The target was fluorescence recovery protein from Cyanophyceae, with residues written here without a prefix: MMQVSEITWTETEKEIAQQAFKKAYDREIMALIDYVQDQSDKIAKIEDVWYLHDFLSARRHQIDGKYDYRYSVLLFVFAQLLKEGWLYLEDIQGLEREKVSKISALSRM

The starting antibody Fv had heavy (H:) and light (L:) chains, each numbered sequentially: VH: EVQLQQSGPELVKPGASVKISCKASGYESTTFIINWMKQSPEKSLEWIGEIIMSTGVTTDNQKFKAKATLTVDKSSSTAYMQLKSLTSEDSAVYYCARRRRMYWGQGTSVTVSS VL: DIVLTQSPASLAVSLGQRATISCRASESATMIYYNSLQWYQQKPGQPPKVLIYAASQLDSGVPARFSGSGSGTDFSLNIHPVEEDDIAMYFCQQRYGSRLTFGGGTKLEIK

In silico complex, binder last:
Amino acid sequence: MMQVSEITWTETEKEIAQQAFKKAYDREIMALIDYVQDQSDKIAKIEDVWYLHDFLSARRHQIDGKYDYRYSVLLFVFAQLLKEGWLYLEDIQGLEREKVSKISALSRM
Amino acid sequence: EVQLQQSGPELVKPGASVKISCKASGYESTTFIINWMKQSPEKSLEWIGEIIMSTGVTTDNQKFKAKATLTVDKSSSTAYMQLKSLTSEDSAVYYCARRRRMYWGQGTSVTVSS
Amino acid sequence: DIVLTQSPASLAVSLGQRATISCRASESATMIYYNSLQWYQQKPGQPPKVLIYAASQLDSGVPARFSGSGSGTDFSLNIHPVEEDDIAMYFCQQRYGSRLTFGGGTKLEIK
Repeated sequence: MMQVSEITWTETEKEIAQQAFKKAYDREIMALIDYVQDQSDKIAKIEDVWYLHDFLSARRHQIDGKYDYRYSVLLFVFAQLLKEGWLYLEDIQGLEREKVSKISALSRM
Repeated sequence: EVQLQQSGPELVKPGASVKISCKASGYESTTFIINWMKQSPEKSLEWIGEIIMSTGVTTDNQKFKAKATLTVDKSSSTAYMQLKSLTSEDSAVYYCARRRRMYWGQGTSVTVSS
Repeated sequence: DIVLTQSPASLAVSLGQRATISCRASESATMIYYNSLQWYQQKPGQPPKVLIYAASQLDSGVPARFSGSGSGTDFSLNIHPVEEDDIAMYFCQQRYGSRLTFGGGTKLEIK
């Protein structure tokens, strides 16, 4: 596990991080809504309904756990969001250079 | 059914700016995502970026970040793309499209000439 | 970004025959929410129109003579039988997260 508990965040960095976190969340939530609408168009049998239910149950659980706004783990959260394509380096470019580099390196793991 | 109506053709001088509109109408006009594309005269397609209508959150192609600015007016269900410092290389047809199923507007021709 | 390479750049096919267009991605996109690959048809003076989404699913109103296949990095659009109405440009597109990339396009002509 990376050493995240000793990382300090300035007030400016906290503002940048909060905005980046919200942008990534909004992007993912809107994509989920699009997906649900597309899958609903393809429902023909009851099995399709149960598949969608199971998918959404799992997705809600993943999203609730992934979007963890605690500064002690935030670099790992951002790395995962960068890897998944919900966050971009330009969203966090105002963070300290070492934080940006660590997030980028973690997203490749 | 969602429809996208783009603003009309633009004939502009080098160095000018132009603002293209994309008005969404239909049942879901306030809750969707608009993508913007450039199609060159050689027909290649490039993605410029997208914007969430409800929040104004954008995702930009870095290639176009200095050229294009994406905005929305939620009250009129209209997305905008402003192109600045126009050159002849910006002459193209510009499209908006709804992200879901990527249904495209009719296109806006921009011609930059001196 | 994922680079999409279409081949061929142009294709001439006799009426009633099969046309096959290839789209190769530089890397595989893992998508939970997105079946990432789409195919478009674009006729002169018109915007692109969706033919295939999720690599293989026909969009509403698209004739069954269009089909899509493939996964991972290699995808194909198949038109059989080819009709005069099929003269157009064809593009593949892939989405990863919020970002889009397009193939270079394939011009289909009738011999």

All structures and effects on binding came from computational prediction, and none was measured.

## Trial 1: CDR-H1

The swap modeled first was H:I33V, and it appeared to enhance binding. Both isoleucine and valine rested against M30, so the hydrophobic contact survived with one carbon fewer. The shorter side chain may have fitted more comfortably, although the contacts did not explain the gain. This variant became the reference, the best design so far and the basis for further swaps.

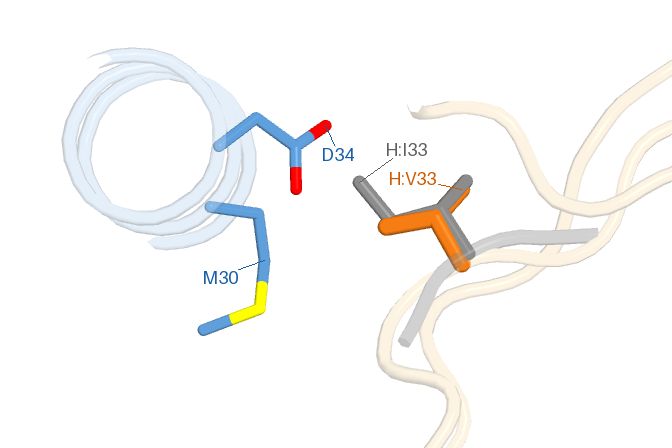
H:I33V is shown near M30 and D34, with the old side chain gray, the new one orange and target residues blue. Throughout, dashed lines are the polar contacts of just the one model drawn; a bond that most other predictions lack is treated as absent in the text.

## Trial 2: CDR-H3 and CDR-L3

The sequence containing H:R99L/L:Y96N/L:G97I was predicted to bind far more loosely. In the reference, H:R99 formed a salt bridge with D34, L:Y96 hydrogen-bonded to the K83 backbone, and L:G97 lay close to the E84–Y88 stretch. The variant could not be placed reliably on the target. Lost polar contacts or added bulk at the glycine could have been responsible, and all three swaps were discarded.

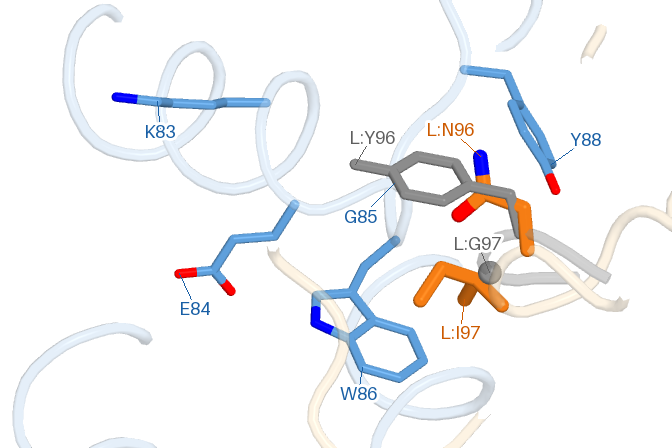
L:G97I and L:Y96N are shown beside K83, E84, G85, W86 and Y88.

## Trial 3: CDR-H3

Once H:R99F was introduced, the predicted interaction weakened sharply. The arginine had paired with D34 and hydrogen-bonded to the M30 backbone, neither of which a phenyl ring can do. Again no dependable binding geometry emerged. This single swap suggested that a bulky, nonpolar group was ill suited to the space beside D34, and the arginine stayed.

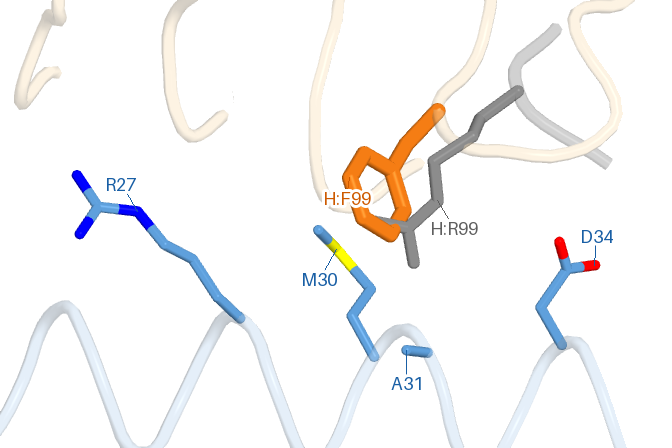
H:R99F is shown with R27, M30, A31 and D34.

## Trial 4: CDR-L1 and CDR-L3

The modeled interaction between the target and the L:I32V/L:Y34G/L:S98A variant benefited. L:A98 kept the serine's backbone hydrogen bond to Y88, added a main-chain bond with G85 and touched R27. L:V32 gave up F55 but stayed against R59, while L:G34, like the tyrosine before it, made little contact. Nearby, L:Y33 gained a hydrogen bond to R59.

A closer fit of the light-chain loops was a plausible explanation, though no swap could be credited alone. All three entered the reference.

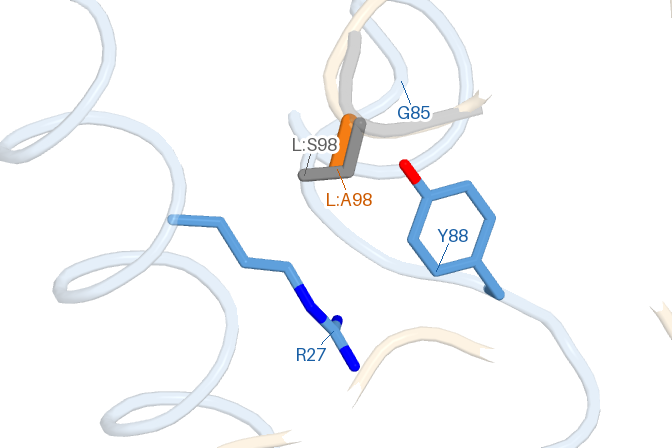
L:S98A is shown with R27, G85 and Y88.

## Trial 5: CDR-H2 and CDR-L1

Computed against the reference, H:V57D/H:T58S/L:V32M/L:G34Y was strongly negative for binding. H:V57 had leaned on K23 and D26, whereas aspartate put a negative charge near D26 and probably repelled it. H:S58 lost the backbone hydrogen bond to R27, and L:M32 lost touch with R59. The restored L:Y34 reached Y35, but L:Y33 no longer bonded to E28. The set was dropped.

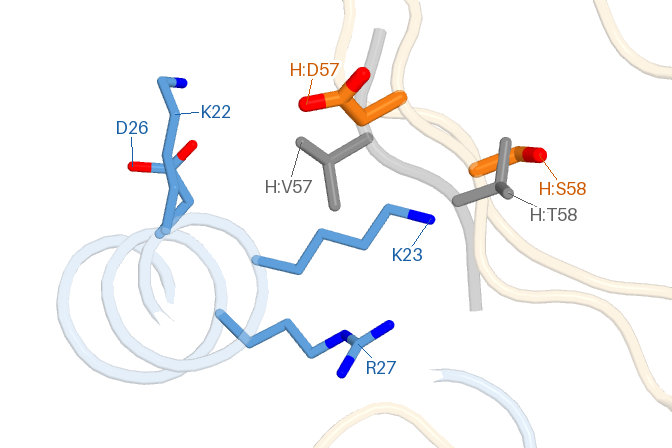
H:V57D and H:T58S are shown near K22, K23, D26 and R27.

## Trial 6: Four loops

If H:T55S/H:R99G/L:M31G/L:Q57N were made, binding would probably be about the same. H:T55, L:M31 and L:Q57 had offered little contact, but glycine at H:99 removed the salt bridge to D34. Its neighbor H:R100 picked up A31 and a backbone hydrogen bond to D34, while losing Q37 and its salt bridge to D38.

The D34 salt bridge was thus dispensable in this combination. Glycine may have allowed a rearrangement that phenylalanine obstructed. The reference was retained.

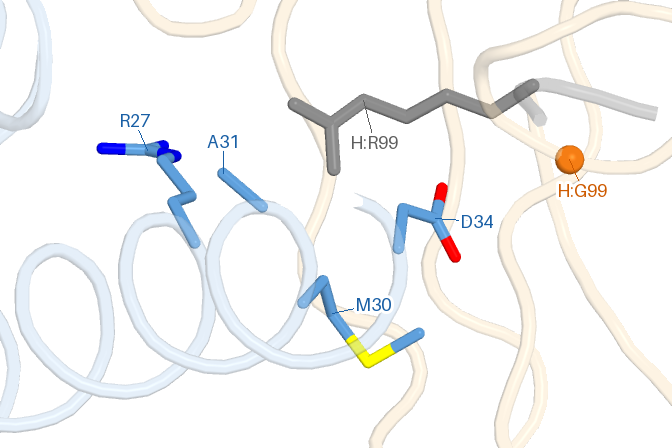
H:R99G is shown with R27, M30, A31 and D34.

## Trial 7: CDR-H2, CDR-L1 and CDR-L2

The set modeled next was H:M53L/L:A29V/L:Q57N, and it appeared to leave binding essentially unaffected. H:53 and L:29 had no lasting contact with the target before or after. L:N57 made a hydrogen bond to K42, which glutamine had only touched, but H:T58 lost its bond to R27. Small gains and losses may have canceled, and the reference stood.

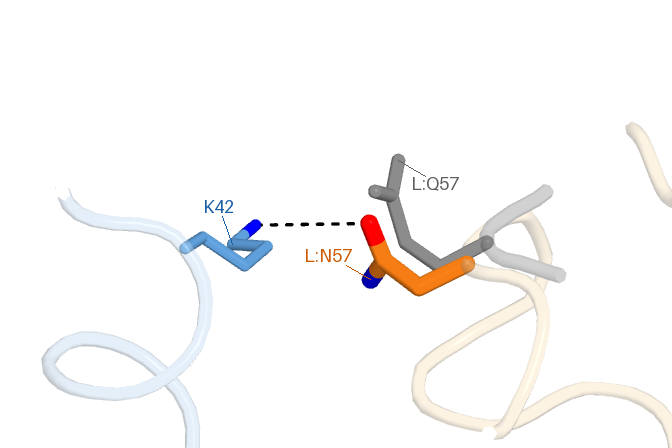
L:Q57N is shown beside K42.

## Trial 8: CDR-L3

The sequence containing L:G97R was predicted to bind much more loosely. Glycine had only grazed the target, while arginine touched E84 and G85 and formed hydrogen bonds with K83 and Y88. Its neighbors, however, lost theirs: L:Y96 to the K83 backbone and L:A98 to G85.

Together with the earlier isoleucine variant, this suggested that the loop needed glycine's small size or backbone freedom to seat properly. L:G97 was kept.

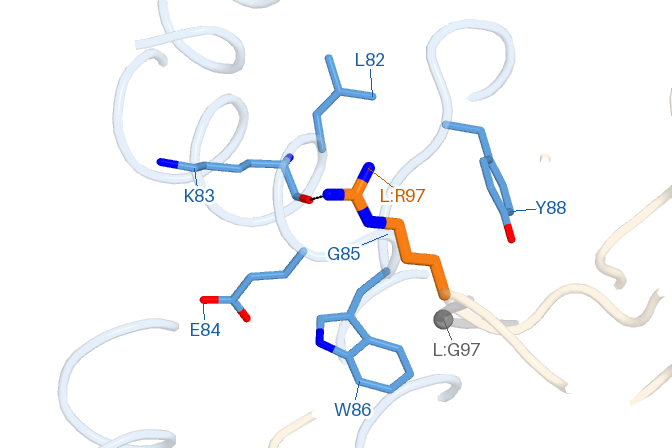
L:G97R is shown beside the target stretch from L82 to Y88.

## Trial 9: Four loops

Once H:I52V/H:R100E/L:Y33W/L:A98V was introduced, the modeled interaction weakened greatly. H:R100 had formed salt bridges with D38 and D41, whereas glutamate brought a like charge close to D34 and D38. L:W33 kept most of the tyrosine's packing but neither hydrogen bond, to E28 or R59. L:V98 lost the bonds to G85 and Y88, and H:V52 no longer reached D26.

The binder shifted on the target. Charge repulsion was one likely cause among several, and none of the swaps was kept.

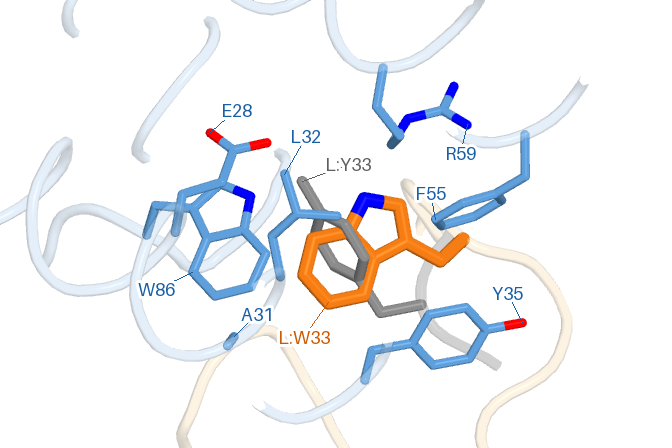
L:Y33W is shown among E28, A31, L32, Y35, F55, R59 and W86.

## Trial 10: Four loops

The predicted interaction between the target and the H:V33Y/H:T55N/L:Y33D/L:R99L variant suffered badly. L:Y33 had filled a largely hydrophobic pocket lined by A31, L32, Y35, F55 and W86, but the short, charged aspartate merely brushed Y35. L:L99 stayed against Y88 without the arginine's salt bridge to E90.

H:Y33 still met M30, H:N55 bonded to D26, and H:K65 paired with E90. These contacts apparently could not make up for the losses, and the reference was unchanged.

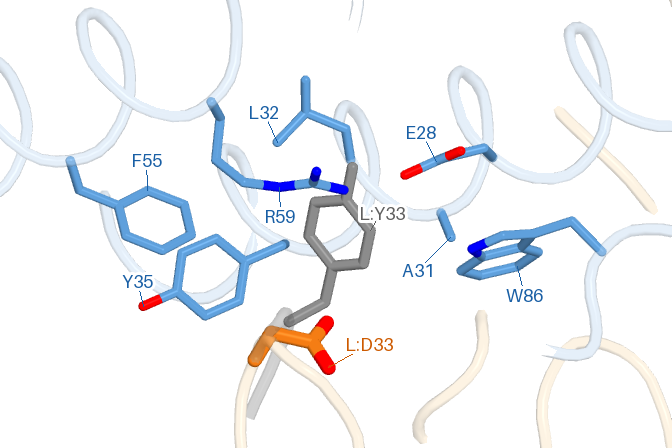
L:Y33D is shown with E28, L32, Y35, F55, R59 and W86.

## Trial 11: CDR-H1 and CDR-L2

Computed against the reference, H:E28N/H:T31Y/H:F32L/L:Q57N was positive for binding. H:T31 had scarcely reached M30, whereas the larger tyrosine lay against the target's I33. H:28 and H:32 made no stable contact in either form, and L:N57 only skimmed K42.

The added hydrophobic contact was the most visible explanation, although removing a negative charge near an acidic surface might also have helped. All four swaps were carried into the new reference.

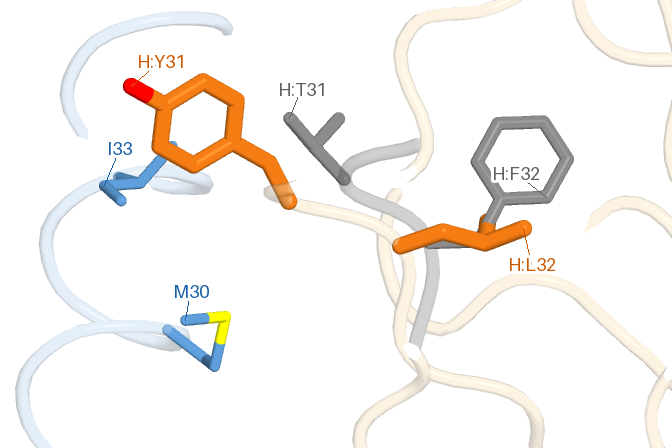
H:T31Y and H:F32L are shown near the target's M30 and I33.

## Trial 12: CDR-H2

If H:T55V were made, binding would probably be little changed. Threonine and valine have similar shapes, and both sat at the fringe of the interface near K22 and D26. The hydroxyl therefore seemed to contribute little, and the reference kept its threonine.

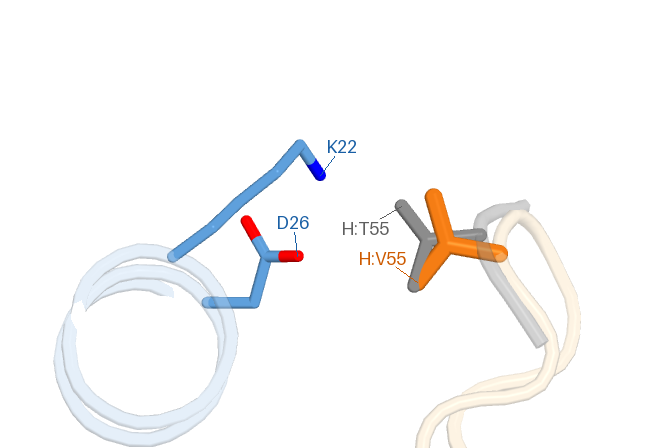
H:T55V is shown near K22 and D26.

## Trial 13: Four loops

The combination modeled here was H:I52N/H:R100T/L:Y33W/L:Y96R, and it appeared to impair binding severely. H:T100 hydrogen-bonded to D34 but could not replace the salt bridges to D38 and D41. L:W33 bonded to E28 but not R59, L:R96 held the K83 backbone but lost E84 and G85, and H:N52 lost D26.

The binder again shifted. No negative charge had been added this time, so lost attraction and altered fit seemed sufficient to do the damage. The set was rejected.

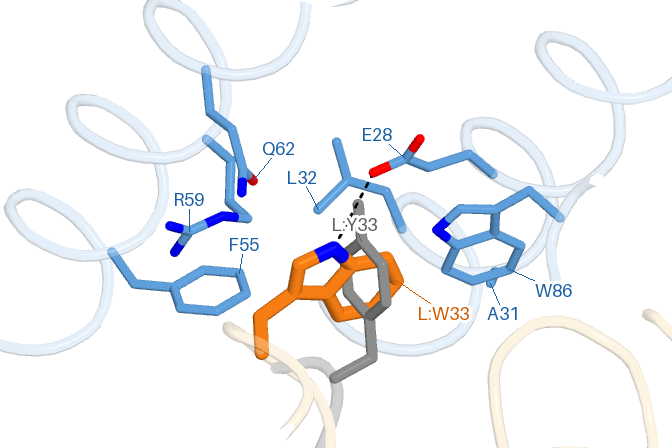
L:Y33W is shown with E28, A31, L32, F55, R59, Q62 and W86.

## Trial 14: CDR-L3

The sequence containing L:A98Y was predicted to bind far more loosely. Tyrosine kept the contacts with R27 and G85 and reached W86, but the backbone hydrogen bond to Y88 disappeared. L:Y96 also lost its hold on E84 and G85, and L:R99 its salt bridge to E90.

The valine variant had likewise gained W86 and lost the Y88 bond, suggesting that bulk here pried the loop out of position. Alanine stayed.

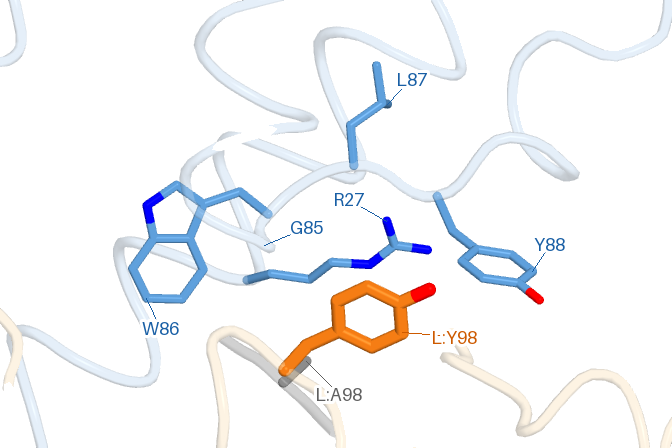
L:A98Y is shown with R27, G85, W86, L87 and Y88.

## Trial 15: CDR-H2, CDR-H3 and CDR-L1

Once H:T55A/H:R99T/L:Y33R was introduced, the predicted interaction weakened markedly. No trustworthy arrangement of the complex was found, so any explanation rested on the old contacts. H:T55 had been peripheral, H:R99 had paired with D34, and L:Y33 had filled its pocket. Arginine in that pocket would have put a positive charge among nonpolar groups and near R59. The swaps were discarded.

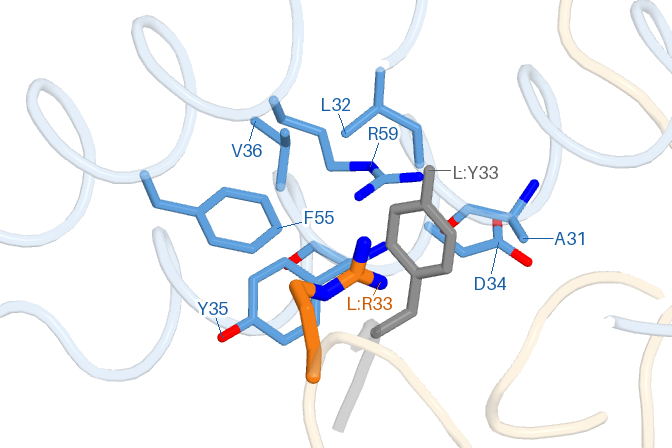
L:Y33R is shown near L32, Y35, F55 and R59, with the variant laid onto the reference's pose.

## Trial 16: CDR-H2 and CDR-H3

The modeled interaction between the target and the H:I52L/H:T55F/H:R99L variant suffered heavily. H:L99 made no steady contact where arginine had met A31 and D34. H:L52 kept M30 but lost D26, and H:F55 found no partner. The binder moved, separating H:Y31 from I33 and H:V33 from M30. This again suggested that nonpolar bulk was unwelcome at H:99, though the other swaps may have contributed. The reference was retained.

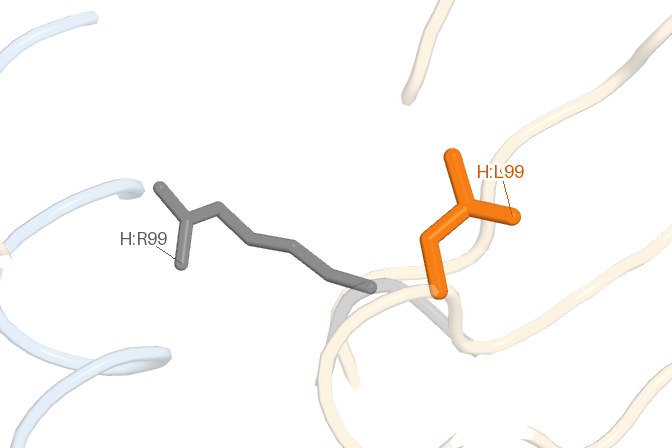
H:R99L is shown with the old binder laid onto the new pose, where no target residue is close enough to be drawn.

## What the predictions favored

The best design came from trial 11 and combined H:E28N/H:T31Y/H:F32L/H:I33V with L:I32V/L:Y34G/L:Q57N/L:S98A. It was predicted to bind far better than the starting design, with a confidently modeled interface.

Its sequence was: VH: EVQLQQSGPELVKPGASVKISCKASGYNSTYLVINWMKQSPEKSLEWIGEIIMSTGVTTDNQKFKAKATLTVDKSSSTAYMQLKSLTSEDSAVYYCARRRRMYWGQGTSVTVSS VL: DIVLTQSPASLAVSLGQRATISCRASESATMVYGNSLQWYQQKPGQPPKVLIYAASNLDSGVPARFSGSGSGTDFSLNIHPVEEDDIAMYFCQQRYGARLTFGGGTKLEIK

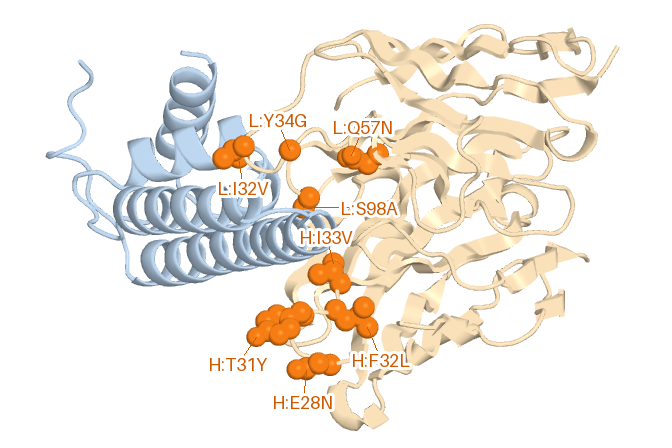
The final complex is shown with the target pale blue, the binder pale orange and side chains that differ from the start as orange spheres.

The predictions favored arginines at H:99, H:100 and H:101 facing the acidic D34, D38 and D41, and another at L:99 for E90. Glycine was tolerated at H:99 in one combination, but bulky nonpolar residues were not. They also favored tyrosine at L:33, its ring in the pocket around L32, F55 and W86, with hydrogen bonds to E28 and R59. Every replacement of L:Y33 or H:R100 fared poorly, though always alongside other swaps.

Along K83–Y88, the preferred loop had tyrosine at L:96, glycine at L:97 and a small residue at L:98, preserving hydrogen bonds to the target backbone. H:V33, H:I52 and H:V57 supplied modest hydrophobic cover for K23, D26 and M30, extended by H:Y31 over I33, while H:T58 and H:T59 held R27. The changes to avoid were acidic side chains near D26, D34 or D38, charge in the tyrosine pocket, and extra bulk at L:97 or L:98, even when it made new contacts.